How does an antibody grip a stretch of β-strands where acids and bases sit among small hydrophobic patches? Covering the patches sheds water favorably, but each buried polar group needs a new partner. This is the problem posed by our target, a PEGA domain-containing protein from Myxococcota.

The target sequence: MPAPRPLQLASLRLFALLFALLPTACEVESAFARRAYLQMQIEPEHARVEIDERPSVSARLIREEPVELSVGKHVVTIRAEGYFPHDLLLDLPSGLTKVEVKLRELPP

The starting antibody Fv: VH: EVQLQQSGPELVKPGASVKISCKASGYTFTDYDMNWVKQSHGKNLEWIGLIYPKSGGTRYNQKFKGKATLTVDKSSRTAYMELLSLTSEDSAVYYCARSRYSLNVFGVWGAGTTVTVSS VL: DIQMTQTTSSLSASLGDRVTISCRASQDIDNKLHWYQQKPDGTVNLLIFYADWLKSGVPSRFSGSGSGTDYSLTISNLEQEDIATYFCQQGDDLPLTFGGGTKLEIK

A model of the two together, with the target as the first chain:
């Protein structure tokens, strides 16, 4: 009875080694693009924005200068005197996301 | 850092009232709802209600209307819960817990206040 | 009232294990499901909110899943500090309601 033969077909691995010598820099820019930026236009202008556990920032600031955040899930709460607060659950892609919010006034 | 400091343990007699406190620090007290939660026998959690310190507005679990009264003192950044007409069924640990408006999730909890009602 | 059910009241597992804790709501709660850890000393911490949103600072070995009425908390690579009772809570409708809890012990 002949002994079982090992299954060694190395021809695919040889082609893979030759392919590995090709340029590898095509994904360098994707690492830079993994950042997210959030810009918001909020009415009223005196509102403040709380993102996750970060200190709140003014609505004026986040309108003019996008905030850098990680790609993915973020909780945003917007508050202003005289208005109901507004909560947003955002799943941010890489790159810039622009959001418009108009708060509802509290009844007199 | 956000902290909720609750008052110490209470030993009270049936029929009495008790008022327990929750002092907030590290955030703008009037911007967040304050919730109260009862834990019976170290296991069952029940939401009692909430108060929004900015307006003083409250929402109660119907089960606790007439039993619990929620108030705040904005100047001392303290929330209060008064429990009336105590019975042995009110013996529990009571937590305060902060939530963001409308999210209905408790992101920060106090350490709890043990209330023991015994004759 | 929305009833929250955790059918497993206690479980034991070994360090390094993966465990899954289940929670069922009596109606669709639209992913408004939150998970809390209560340590033996009574300290309560939020772990996960809105079904699968990990709270900042919580180790990534904690994860949530589910939708509709059926939700799960998964703890991978169990550590000694994970000895606790785990509660689910629905945030969809008042009164807010909790599951009965699942006590996790390490063998």

HC and LC mark the antibody's heavy and light chains, each numbered sequentially. Every structure and binding effect here is a prediction, and nothing has been measured. We compare each variant with the baseline, the best design so far.

## Variant 1: HC Y101M

HC Y101M is predicted to bind more weakly. In CDR-H3, the tyrosine rests against target P85, while methionine leaves the pose uncertain. Aromatic rings pair well with proline, and a flexible chain may be a poor substitute.

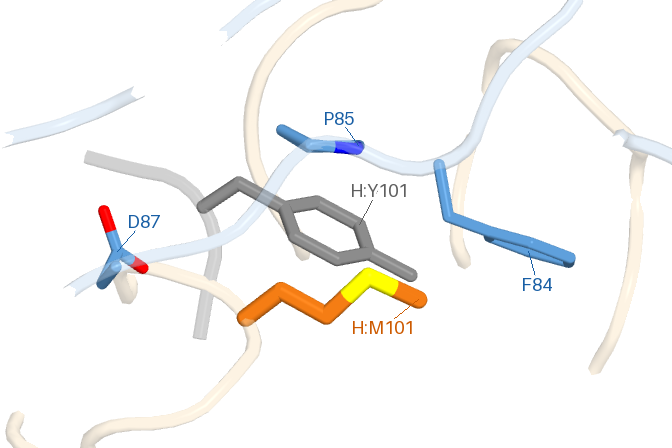
HC Y101M near target F84, P85 and D87, with the old side chain gray, the new one orange and target residues blue. Here and below, any dashes link polar atoms that lie close in one sampled model; the text follows the consensus of the predictions, so the two can differ.

## Variant 2: HC G57R, LC Y50H

Together, HC G57R and LC Y50H are expected to help, and both enter the baseline. In CDR-L2, histidine lies against target L89 just as tyrosine does. In CDR-H2, neither glycine nor arginine makes a lasting contact, so the contacts leave this gain unexplained.

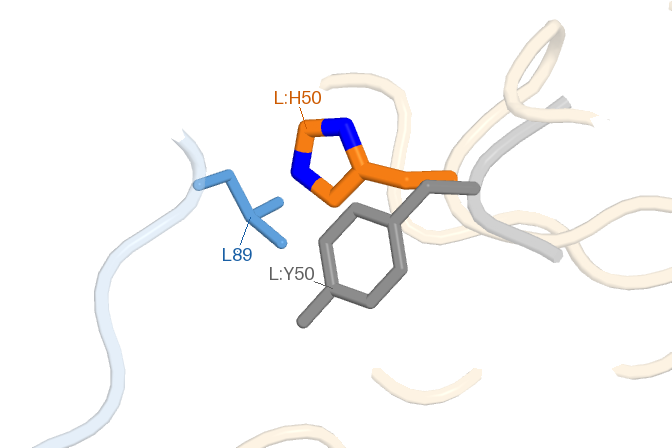
LC Y50H beside target L89.

## Variant 3: HC Y101I, L103I

Pairing HC Y101I with L103I is predicted to be damaging. The baseline tyrosine covers target P85, and the leucine meets target D87 and L89. Neither isoleucine can be placed reliably. Branching near the backbone may suit this loop poorly.

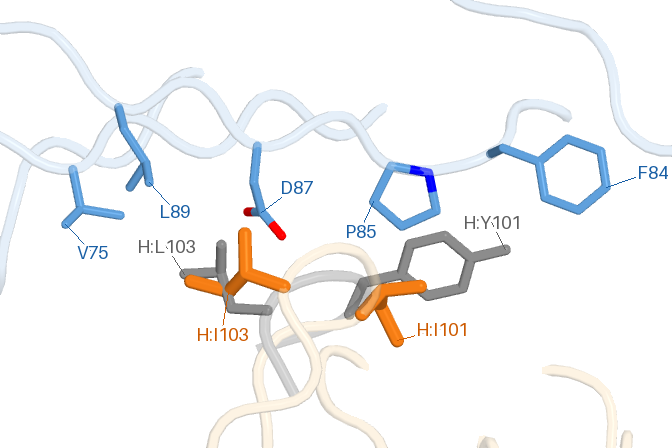
HC Y101I and L103I with target P85, D87 and L89.

## Variant 4: HC Y32A

We expect HC Y32A to hurt. This CDR-H1 tyrosine hydrogen-bonds to target E50 and leans on target R79. The variant's pose is unsettled, but alanine lacks both the reach and the polar group, which probably explains the loss.

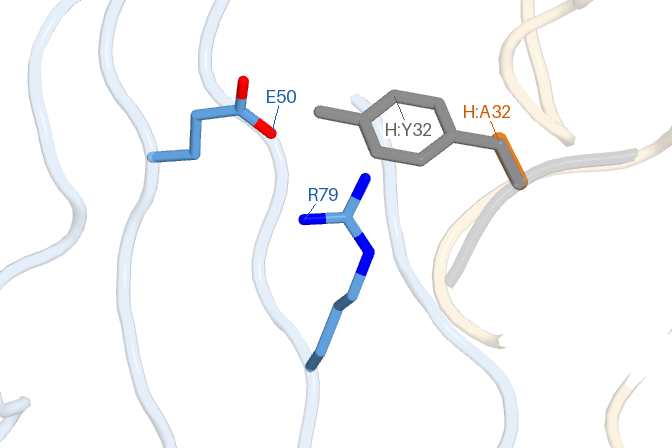
HC Y32A, laid onto the baseline pose, with target E50 and R79.

## Variant 5: HC Y52F, Y101G, S102D

With HC Y52F, Y101G and S102D, the antibody is predicted to bind more tightly, and we keep all three. Like the serine, HC D102 hydrogen-bonds to target D87, despite now sharing its charge. It adds packing against target P85 and H86 and a hydrogen bond to that histidine. HC L103 gains a backbone bond to target D87.

In exchange, glycine gives up the ring against target P85, HC F52 loses a glancing contact there, and LC D52 loses its salt bridge to target K73. Glycine may let the loop settle along the strand, though no mutation can take sole credit.

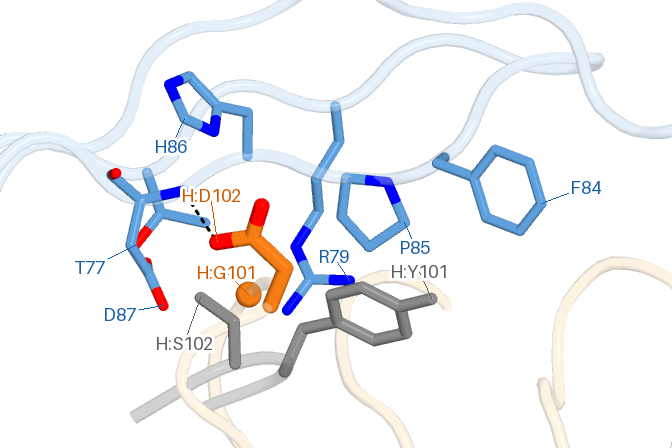
HC S102D and Y101G with target P85, H86 and D87.

## Variant 6: HC D33W

HC D33W is predicted to be advantageous and joins the baseline. The CDR-H1 aspartate only grazes target R79, whereas tryptophan sits against target P85, plausibly restoring the aromatic cover that HC Y101 once gave. HC G101 also gains a backbone hydrogen bond to target D87.

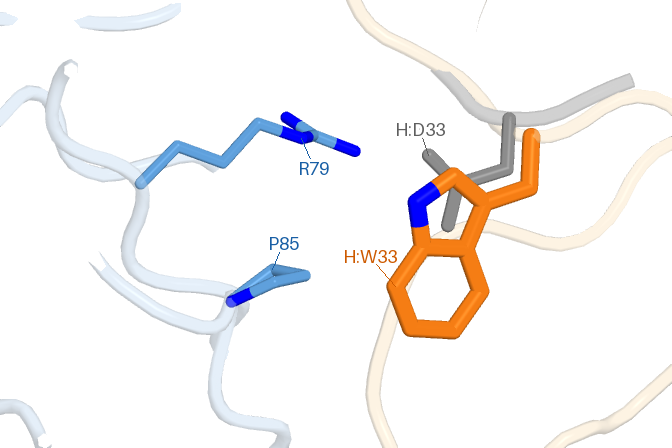
HC D33W with target R79 and P85.

## Variant 7: HC Y32A, R100K, D102N

The combination of HC Y32A, R100K and D102N is predicted to bind far more weakly. Lysine keeps the salt bridge to target E50 but loses arginine's hydrogen bonds to target T77 and the backbone of target E50 and D52. Alanine lets go of target E50, and asparagine of target H86. Preserving the salt bridge is apparently not enough.

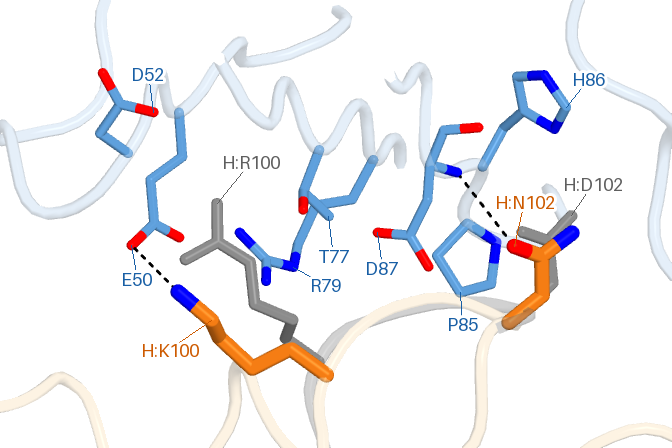
HC R100K and D102N with target E50, D52, T77, H86 and D87.

## Variant 8: HC R100L, D102E

HC R100L with D102E is expected to hurt badly, and no dependable pose emerges. Leucine cannot reproduce arginine's polar network around target E50, and glutamate may be too long for aspartate's place beside target H86 and D87.

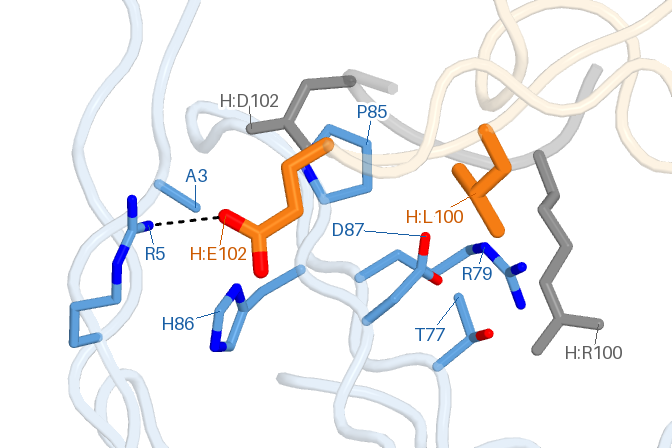
HC R100L and D102E with target T77, R79, H86 and D87.

## Variant 9: HC D31R, R57A, R100Q

The prediction for HC D31R, R57A and R100Q is much weaker binding. Of the HC R100 network, glutamine retains only the bond to target T77. HC R31 keeps its backbone bond to target R79 but approaches the like-charged target R48. Alanine removes the contact that HC R57 by now makes with target L106. A new salt bridge from HC K54 to target E81 apparently cannot compensate.

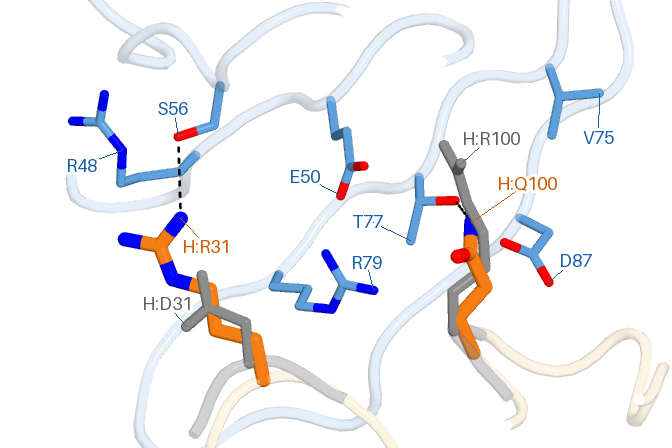
HC R100Q and D31R with target R48, E50, T77 and R79.

## Variant 10: HC Y32H, R57K, G101S

Combining HC Y32H, R57K and G101S is predicted to be very damaging. The baseline residues engage target E50, L106 and D87 respectively, while their replacements have no clear placement. Serine may crowd the loop against the strand, but its effect is not isolated.

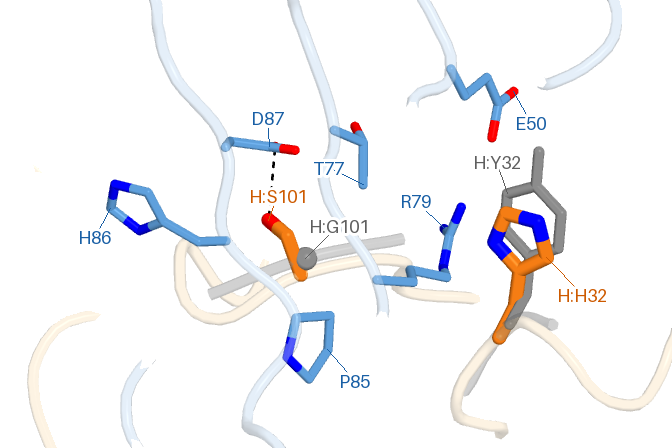
HC G101S and Y32H with target E50, R79 and D87.

## Variant 11: HC R57Y, R100Y, LC H50R

An antibody carrying HC R57Y, HC R100Y and LC H50R is predicted to bind more weakly. HC Y100 trades arginine's network for a hydrogen bond to target E53. HC Y57 meets target F84 and P107 in place of L106, and LC R50 stays on target L89. The new aromatic packing may partly offset the lost polar bonds.

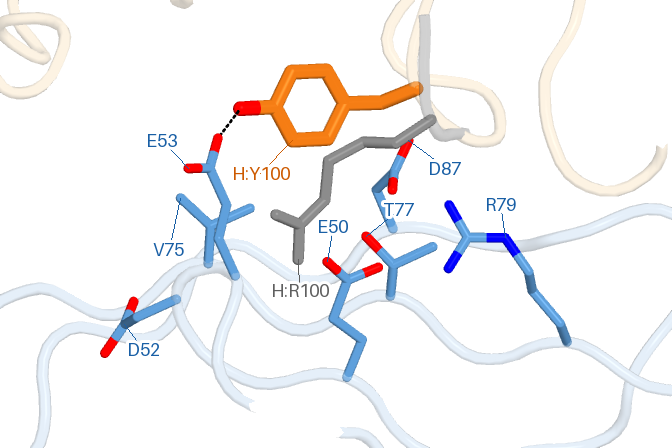
HC R100Y with target E50, D52, E53 and T77.

## Variant 12: HC G101D, D102Y

We expect HC G101D plus D102Y to hurt severely. The baseline's hydrogen bonds to target H86 and D87 give way to an uncertain pose, perhaps because both replacements add bulk where the backbones come close.

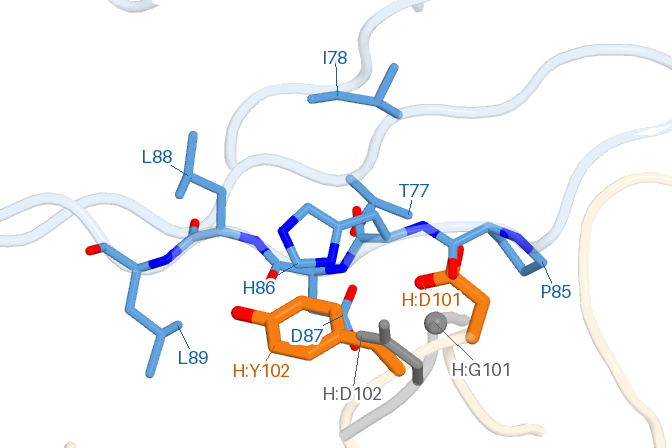
HC D102Y and G101D, laid onto the baseline pose, with target P85, H86 and D87.

## Variant 13: HC Y32H, K54G

For HC Y32H with K54G, the prediction is tighter binding, and both are carried forward. Histidine keeps the hydrogen bond to target E50 while giving up the packing against target R79. Glycine removes a CDR-H2 lysine that merely brushes target E81. These contacts do not explain the gain, but histidine now looks unlikely to be the sole cause of variant 10's loss.

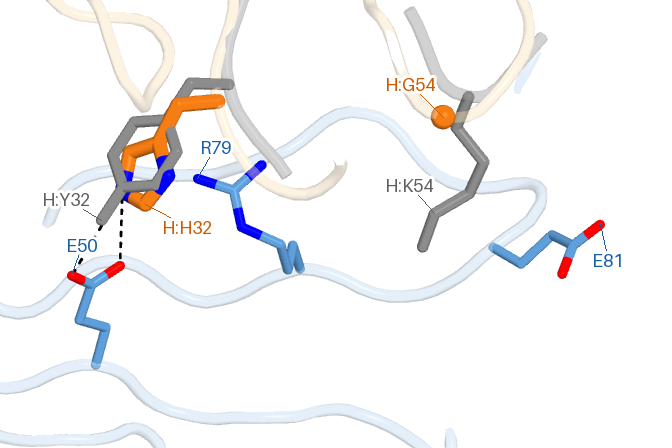
HC Y32H and K54G with target E50, R79 and E81.

## Variant 14: HC G101K, D102G, LC H50Y

HC G101K, HC D102G and LC H50Y are together predicted to be highly damaging. Their baseline contacts, chiefly target H86, D87 and L89, can no longer be traced reliably. Since the LC mutation restores a tyrosine already seen against target L89, suspicion falls mainly on CDR-H3.

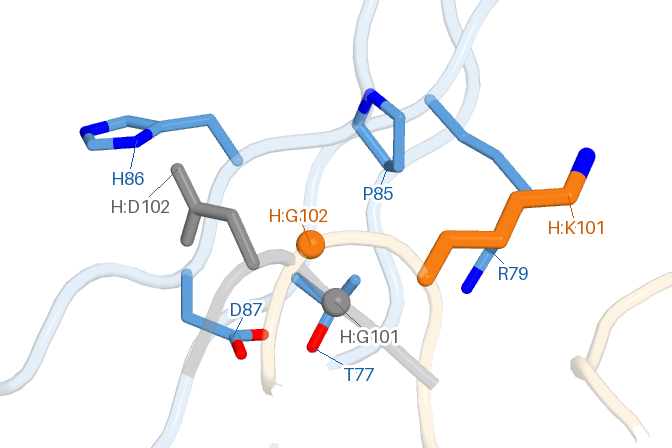
HC D102G and G101K, laid onto the baseline pose, with target P85, H86 and D87.

## Variant 15: LC D92K

LC D92K is predicted to be tolerated, with no clear change, so the baseline stands. Neither residue at this CDR-L3 position holds a target contact, which may be why reversing the charge matters little, although LC W53 slips off target H74.

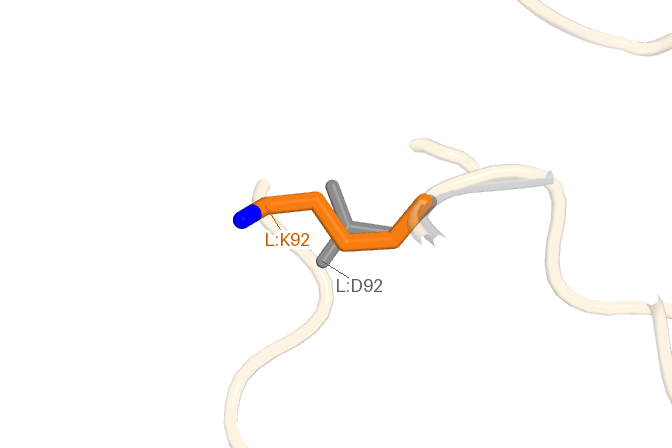
LC D92K, with no target residue close enough to draw.

## What this target wants

The best design is variant 13, carrying HC Y32H, D33W, Y52F, K54G, G57R, Y101G and S102D with LC Y50H. It is predicted to bind far more tightly than the start, with moderate confidence in the modelled interface.

Its sequence: VH: EVQLQQSGPELVKPGASVKISCKASGYTFTDHWMNWVKQSHGKNLEWIGLIFPGSGRTRYNQKFKGKATLTVDKSSRTAYMELLSLTSEDSAVYYCARSRGDLNVFGVWGAGTTVTVSS VL: DIQMTQTTSSLSASLGDRVTISCRASQDIDNKLHWYQQKPDGTVNLLIFHADWLKSGVPSRFSGSGSGTDYSLTISNLEQEDIATYFCQQGDDLPLTFGGGTKLEIK

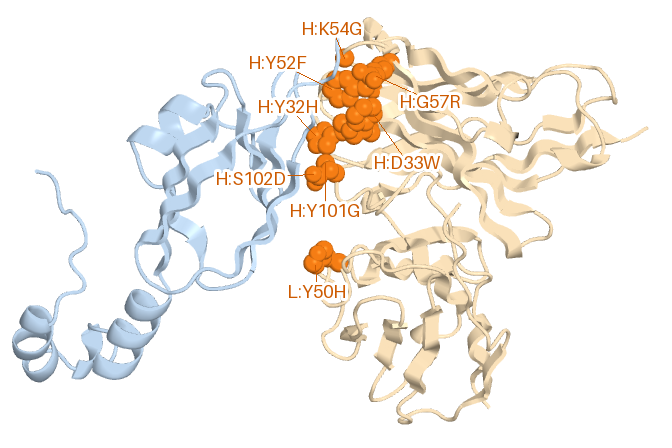
The final complex, with the target pale blue, the antibody pale orange and side chains that differ from the start as orange spheres.

The predictions favor a polar core in CDR-H3: arginine at HC 100 for target E50, D52 and T77, glycine at HC 101, and aspartate at HC 102 for target H86 and the D87 backbone. In CDR-H1, they favor a hydrogen-bonding ring at HC 32 for target E50 and tryptophan at HC 33 against target P85. HC L103, LC H50 and LC W53 cover target L89, and LC F49 covers target V75, though the last two binder positions go untested.

They argue against replacing HC R100, adding bulk at HC 101 and 102, or trimming HC 32 to alanine. Most of that evidence comes from combined mutations, so it supports the arrangement more firmly than any single residue.